# Swaps in a nanobody against an antibiotic biosynthesis monooxygenase

Target, an antibiotic biosynthesis monooxygenase from Actinomycetes: MDSYVLVVADVSCDPKDVDAFGRVMREFAAACREEPGCLSYEIFRSEDVPERFVFLEKYVDSAAFAAHRACDHYRDIGLARLLPLITAHDVRMYDRPREVPPE

Starting nanobody, numbered sequentially along the chain: QVQLQESGGGLVQAGGSLRLSCAASGNVVEFIFNGWYRQAPGKEREFVAGIRVSSPFYADSVKGRFTISRDNAKNTVYLQMNSLKPEDTAVYYCAAVDGADGPDYWGQGTQVTVSS

This is the structural model for those sequences.
Amino acid sequence: MDSYVLVVADVSCDPKDVDAFGRVMREFAAACREEPGCLSYEIFRSEDVPERFVFLEKYVDSAAFAAHRACDHYRDIGLARLLPLITAHDVRMYDRPREVPPE
Amino acid sequence: QVQLQESGGGLVQAGGSLRLSCAASGNVVEFIFNGWYRQAPGKEREFVAGIRVSSPFYADSVKGRFTISRDNAKNTVYLQMNSLKPEDTAVYYCAAVDGADGPDYWGQGTQVTVSS
């Protein structure tokens, strides 16, 4: 269970759109969690910048992440409904990250 | 690293047609998604049309009137807009998503004005 794909998506919307973004974002997350290859999908909101969010996503492998992007909800919610609300988007992906042991 | 430039906007009468182009330049890679979005004054930016791999999809408000296509040899995406209505008046933006680890790319926008 040490092998997975970690996705960290740093996403912002226009301040006026935070409520709409939250509604669409929750719908998207619920669909993503139903994917067989999605291990977790967690959303965090910045305390200092209310329109800034971080998505922490884990997929069993790179094929599972490819399947995620091929899903109908990725097209219909992600590309069609979330992306138009996004003003800044920085996505980093890590294949097989390793935990650094404590000393 | 990738730049998107829209062209083809302008003023047109209701019922008329326009074709928008979105040319990609720079260190262009294969995109997983190309799309068109629009924003009318005082409204949210909204999805218009997209193409994922080779599969086009459309907002309900433009189905049957607009057609998206991609010419990979020219690194250009087109939006053919037919039967234009005044409610299609907006700034149209093209966008692309690089599937590896890249950020989203946006064009600067092109104005489309449809007069009655």
């Amino acid at each position: 269970m040490d092998s997975y794909v970690l996705v960290v998506a740093d996403v912002s919307c226009d301040p006026k759109d935070v409520d709409a973004f939250g509604r669409v974002m929750r719908e998207f997350a619920a669909a993503c969690r139903e994917e067989p290859g999605c291990l977790s999908y967690e959303i965090f909101r910045s305390e200092d910048v209310p329109e800034r969010f971080v998505f922490l996503e884990k997929y069993v492998d790179s094929a599972a992440f490819a399947a995620h992007r091929a899903c109908d909800h990725y097209r219909d919610i992600g590309l069609a409904r979330l992306l138009p609300l996004i003003t800044a988007h920085d996505v980093r992906m890590y294949d097989r990250p390793r935990e650094v042991p404590p000393e | 690293q990738v730049q998107l430039q829209e062209s083809g906007g302008g003023l047109v009468q209701a019922g008329g047609s326009l074709r928008l182009s979105c040319a990609a330049s720079g260190n262009v890679v294969e995109f997983i998604f190309n799309g068109w979005y629009r924003q009318a004054p005082g409204k949210e930016r909204e999805f218009v049309a997209g193409i994922r791999v080779s599969s086009p999809f459309y907002a309900d408000s433009v189905k049957g009137r607009f057609t998206i296509s991609r010419d990979n040899a020219k690194n250009t995406v087109y939006l053919q807009m037919n039967s234009l209505k005044p409610e299609d008046t907006a700034v149209y933006y093209c966008a692309a998503v690089d599937g590896a680890d890249g950020p989203d790319y946006w064009g600067q926008g092109t104005q489309v004005t449809v007069s009655s």

All structures and binding outcomes here are computed predictions, not measurements.

## A to P at position 100

Problem: Claim: this CDR3 mutant is predicted to bind better than the starting design. Agree or disagree?

Solution: Disagree; predicted binding is far worse, so the swap is dropped. Alanine only grazes target R69 and M93, while proline packs against both and F65. However, binder G99 loses its backbone hydrogen bond to R69, perhaps because proline constrains the loop.

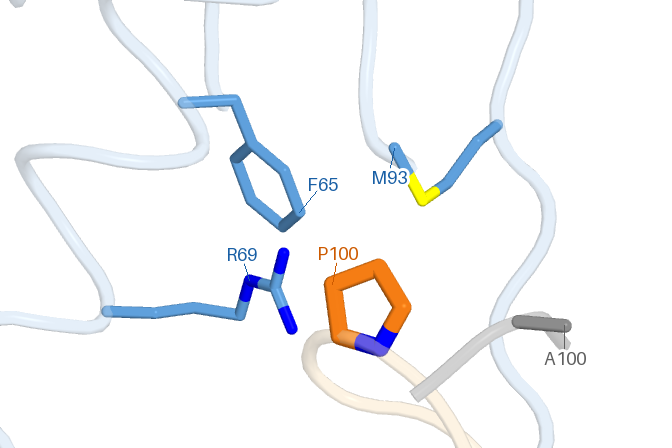
A to P at position 100 near target F65, R69 and M93, with the old side chain gray, the new orange and the target blue. The close-ups each come from a single predicted structure, whose polar contacts are dashed; the text goes by what most predictions agree on, which may be fewer bonds.

## D to T at position 101, D to I at position 104

Problem: Are these CDR3 swaps likely to make the binder stickier?

Solution: Yes, it is predicted to be stickier, and both carry forward. Binder D101 hardly reaches target V91, whereas threonine packs against V91 and M93. Isoleucine trades D104's hydrogen bond to target H89 for packing against L83, I86 and H89, and binder G102 gains a backbone hydrogen bond to H89. This largely nonpolar patch probably suits uncharged residues, though neither swap can be credited alone.

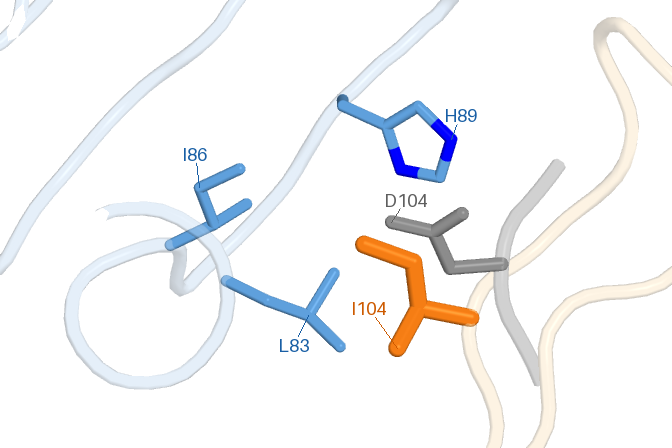
D to I at position 104, with target L83, I86 and H89.

## V to L at position 53

Problem: True or false: compared with the best design so far, this CDR2 swap changes predicted binding very little.

Solution: True, and valine stays. It has no steady contact, while the longer leucine reaches target A70, apparently too small a gain to matter.

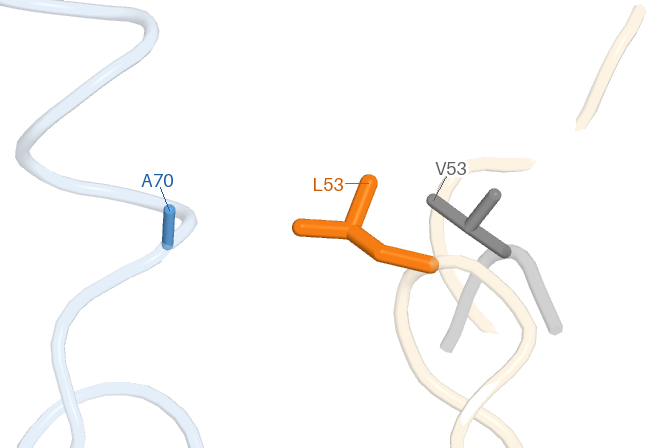
V to L at position 53, with target A70.

## T to H at position 101

Problem: What does this CDR3 swap do to predicted binding?

Solution: It weakens predicted binding, so threonine stays. Histidine keeps the contact with target M93 but loses V91, and binder A100 stops packing against R69. The compact, branched threonine may fit this surface better.

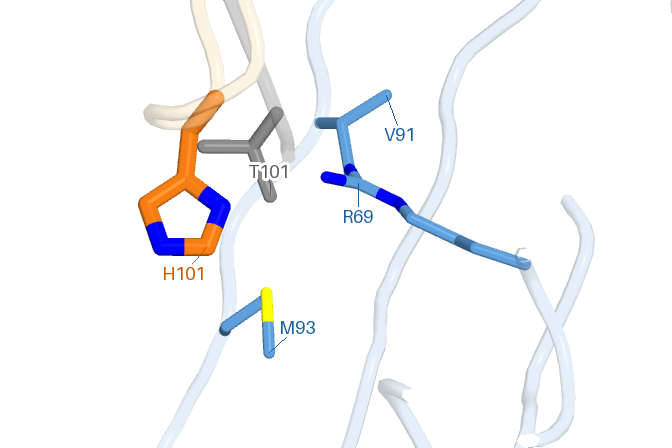
T to H at position 101, with target R69, V91 and M93.

## F to E at position 57

Problem: Should this CDR2 swap go into affinity maturation?

Solution: No; it undermines predicted binding. Phenylalanine lies against target R75 and L79, whereas glutamate only brushes R75. The binder shifts, and its R52 loses hydrogen bonds to the backbone of target R69 and A70. Nonpolar packing seems more useful here than a charge opposite to R75's.

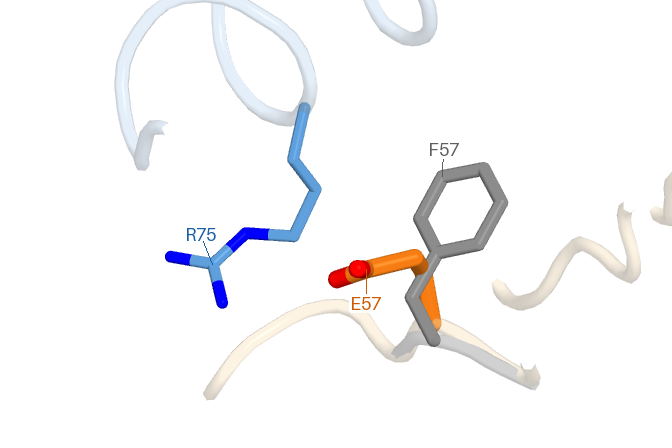
F to E at position 57, with target R75.

## F to Y at position 57

Problem: Claim: this CDR2 mutant is predicted to outperform the best design so far. Agree or disagree?

Solution: Disagree; predicted binding is far worse, and phenylalanine stays. Tyrosine keeps target R75 but loses L79, and CDR3 loses contacts with R69, V91 and H89. The added hydroxyl may be hard to accommodate in this pose.

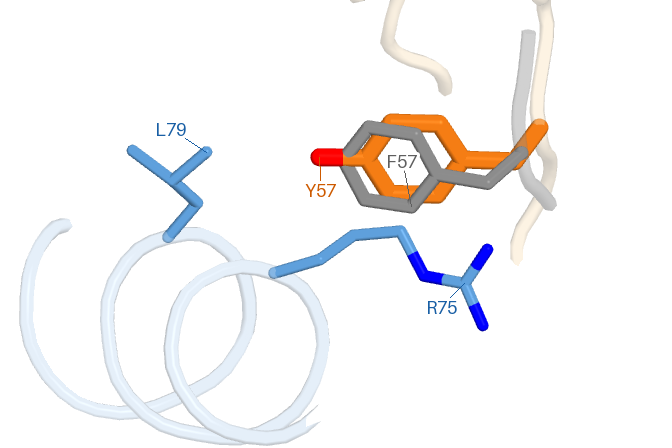
F to Y at position 57, with target R75 and L79.

## I to E at position 32

Problem: Is this CDR1 swap likely to make the binder stickier?

Solution: Yes, predicted binding improves, and the swap carries forward. Isoleucine makes only glancing contact with target R69. Glutamate forms a salt bridge with that positively charged side chain, which probably explains the gain.

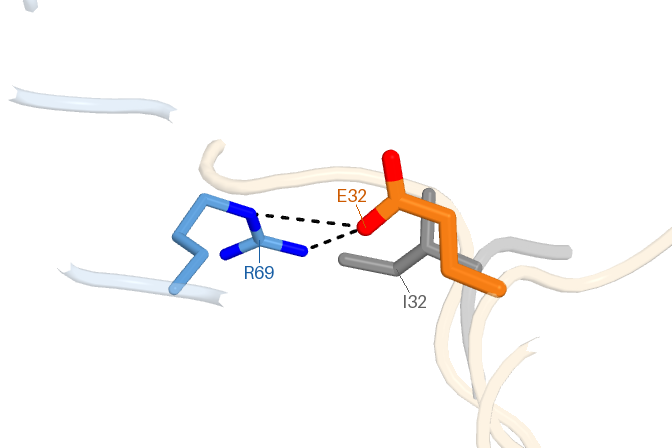
I to E at position 32, with target R69.

## F to Y at position 33, R to N at position 52

Problem: True or false: together, these CDR1 and CDR2 swaps change predicted binding very little.

Solution: True, and neither is kept. Tyrosine packs against target L79 and L83 as phenylalanine does. Asparagine has no steady contact, giving up arginine's hydrogen bonds to the backbone of target R69, A70 and C71. Removing arginine's repulsion with target R75 may compensate.

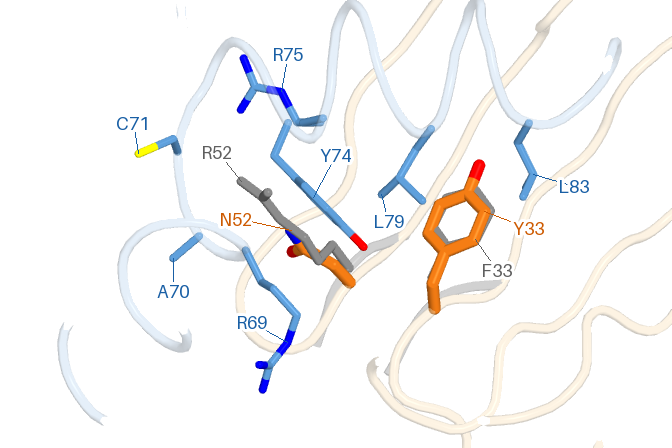
F to Y at position 33 and R to N at position 52, with target R69, A70, C71, R75, L79 and L83.

## F to Y at position 57, P to F at position 103

Problem: What do these CDR2 and CDR3 swaps do to predicted binding?

Solution: They greatly weaken predicted binding and are dropped. Binder F103 packs against target H89, which proline only skims, but Y57 again loses L79, and binder F33 and V97 lose L83. Tyrosine is harmful alone, so F103 need not be responsible.

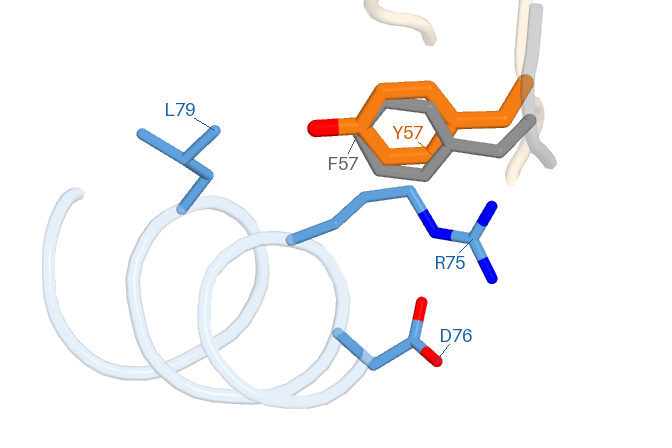
F to Y at position 57, with target R75, D76 and L79.

## R to N at position 52

Problem: Should this CDR2 swap, by itself, go into affinity maturation?

Solution: It is optional; predicted binding seems unaffected, and arginine stays. Asparagine just brushes target R69 and R75. Arginine's hydrogen bonds thus look dispensable, possibly because its nearness to the like-charged R75 offsets them.

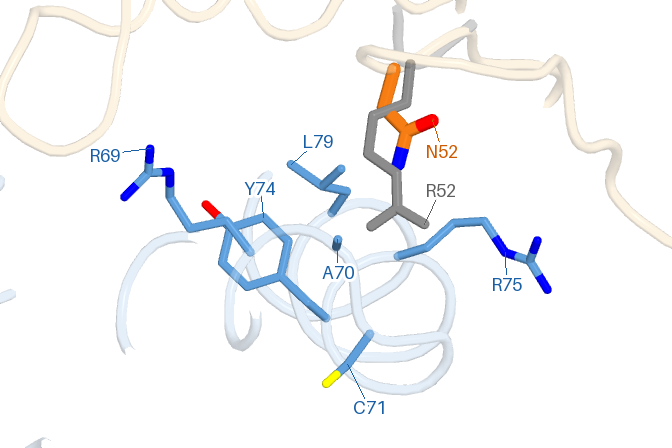
R to N at position 52, with target R69, A70, C71 and R75.

## F to Y at position 57, A to P at position 100

Problem: Claim: this CDR2 and CDR3 mutant is predicted to beat the best design so far. Agree or disagree?

Solution: Disagree; predicted binding is about equal, and neither swap is kept. The binder shifts: Y57 holds target R75 and L79, adds Y74 and hydrogen-bonds to R69's backbone. Binder P100 leaves target F65 and R69 for backbone hydrogen bonds with H89 and V91, while E32 loses its salt bridge. The different pose may explain why two individually harmful swaps are tolerated together.

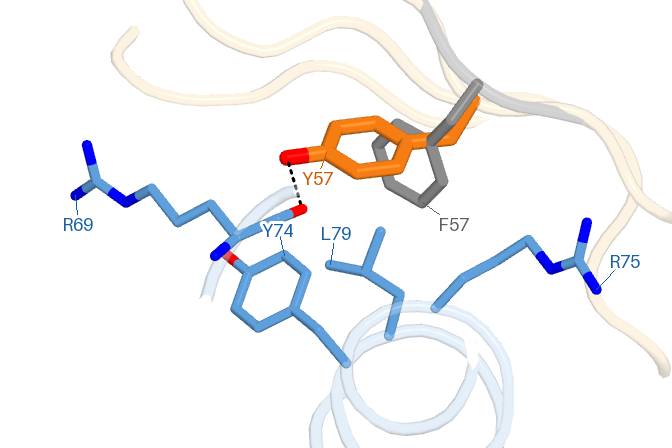
F to Y at position 57, with target R69, Y74, R75 and L79.

## F to E at position 57, T to Y at position 101

Problem: Are these CDR2 and CDR3 swaps likely to make the binder stickier?

Solution: No, it is predicted to be far less sticky, and both are dropped. Binder E57 forms a salt bridge with target R75, and Y101 adds F65 to threonine's V91 and M93 contacts. Yet position 57 loses L79, and binder R52 loses A70 and C71. Neither swap can be assigned the whole decline.

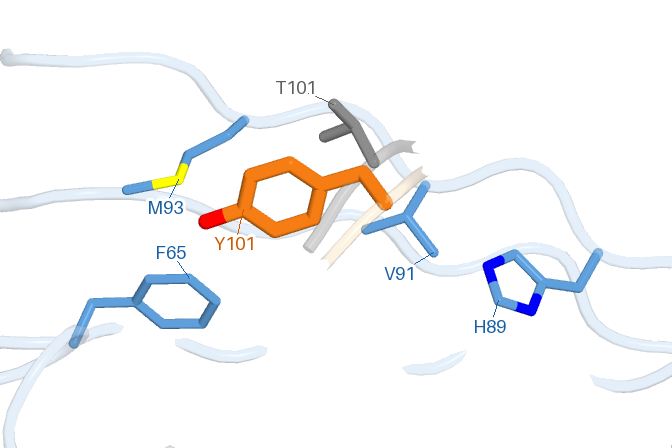
T to Y at position 101, with target F65, H89, V91 and M93.

## F to R at position 33, A to M at position 100

Problem: True or false: these CDR1 and CDR3 swaps change predicted binding very little.

Solution: False; predicted binding deteriorates sharply, and both are dropped. The mutant cannot be placed reliably, so its contacts are unknown. Arginine may suit target L79 and L83 poorly, or methionine may crowd alanine's place against F65 and R69.

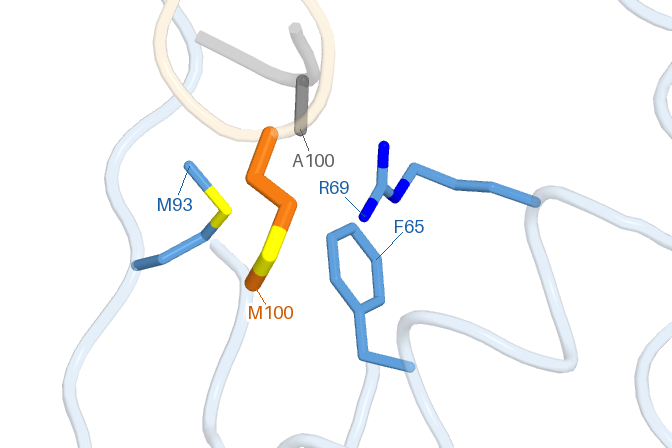
A to M at position 100, with target F65, R69 and M93.

## R to H at position 52, G to L at position 102

Problem: What do these CDR2 and CDR3 swaps do to predicted binding?

Solution: Nothing notable; predicted binding holds steady, and neither is kept. Histidine retains only the hydrogen bond to target R69's backbone, but packs against A70, R75 and L79 without arginine's repulsion. Leucine loses glycine's backbone hydrogen bond to target H89. Gains and losses may cancel.

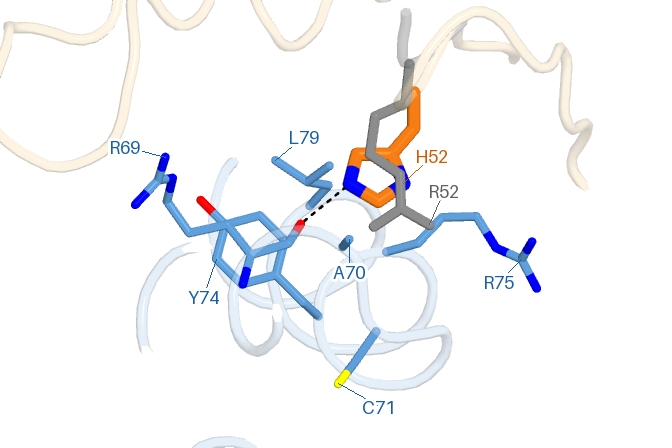
R to H at position 52, with target R69, A70, R75 and L79.

## F to Y at position 33

Problem: Should this CDR1 swap, by itself, go into affinity maturation?

Solution: It is optional; predicted binding is about unchanged, and phenylalanine stays. Either ring packs against target L79 and L83. A new salt bridge between framework E44 and target K16 brings no evident benefit.

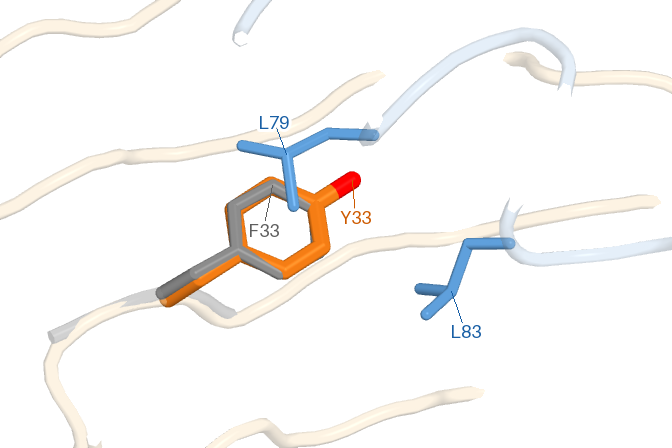
F to Y at position 33, with target L79 and L83.

## G to Q at position 99, P to L at position 103

Problem: Claim: this CDR3 mutant is predicted to bind better than the best design so far. Agree or disagree?

Solution: Disagree; predicted binding is worse, and both swaps are dropped. Binder Q99 gains a backbone hydrogen bond to target R69, which glycine only grazes, while L103, like proline, hardly meets H89. Packing against target L79 and L83 thins elsewhere, perhaps because replacing glycine and proline reshapes the loop.

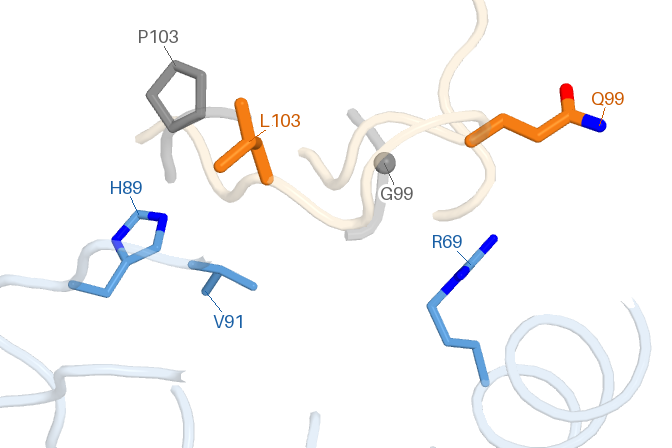
G to Q at position 99 and P to L at position 103, with target R69, H89 and V91.

## V to I at position 97

Problem: Is this CDR3 swap likely to make the binder stickier?

Solution: No, predicted binding is about the same, and valine stays. Both branched side chains pack against target L83. Framework E44 gains a salt bridge with target K16, while CDR3 loses packing against M93 and I86.

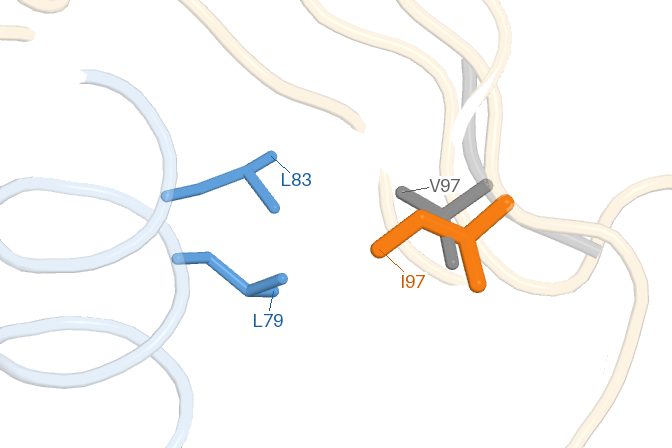
V to I at position 97, with target L79 and L83.

## G to Q at position 102

Problem: True or false: this CDR3 swap changes predicted binding very little.

Solution: True, and glycine stays. The hydrogen bond to target H89 survives, as it uses the binder's backbone. Glutamine's side chain adds no contact, and binder F33 and V97 lose L83 without evident cost.

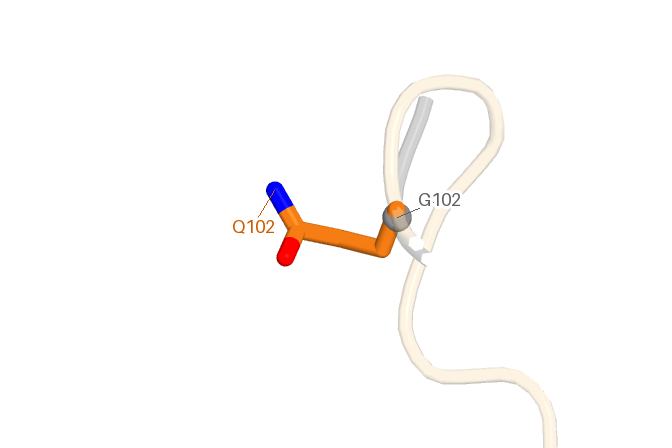
G to Q at position 102, with no target residue close enough to draw.

## The final design and what the target wants

The best design overall combines I to E at position 32, D to T at position 101 and D to I at position 104. It is predicted to bind far better than the start, with a confidently modelled interface.

Final sequence: QVQLQESGGGLVQAGGSLRLSCAASGNVVEFEFNGWYRQAPGKEREFVAGIRVSSPFYADSVKGRFTISRDNAKNTVYLQMNSLKPEDTAVYYCAAVDGATGPIYWGQGTQVTVSS

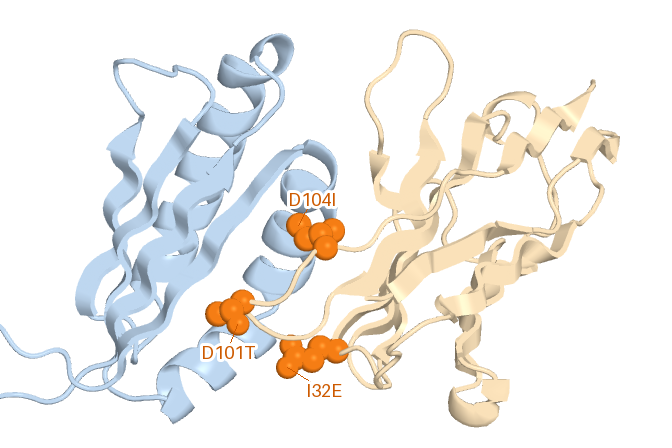
The final complex, with the target pale blue, the binder pale orange and the changed side chains as orange spheres.

The predictions favor nonpolar cover for the target's helical L79, L83 and P84. The binder supplies it with an aromatic ring at 33, phenylalanine at 57, valine or isoleucine at 97, and framework Y37 and W106. They also favor glutamate at 32 opposite target R69, with alanine at 100 beside it. Toward the target's strand, they favor threonine at 101 against V91 and M93, paired with isoleucine at 104 against L83, I86 and H89.

Binder positions 52, 53 and 102 tolerate the swaps tried. The predictions discourage glutamate at 57, histidine at 101, either tyrosine at 57 or proline at 100 alone, and replacing G99 and P103 together. Extra contact at one position is a poor guide when the surrounding interface loosens.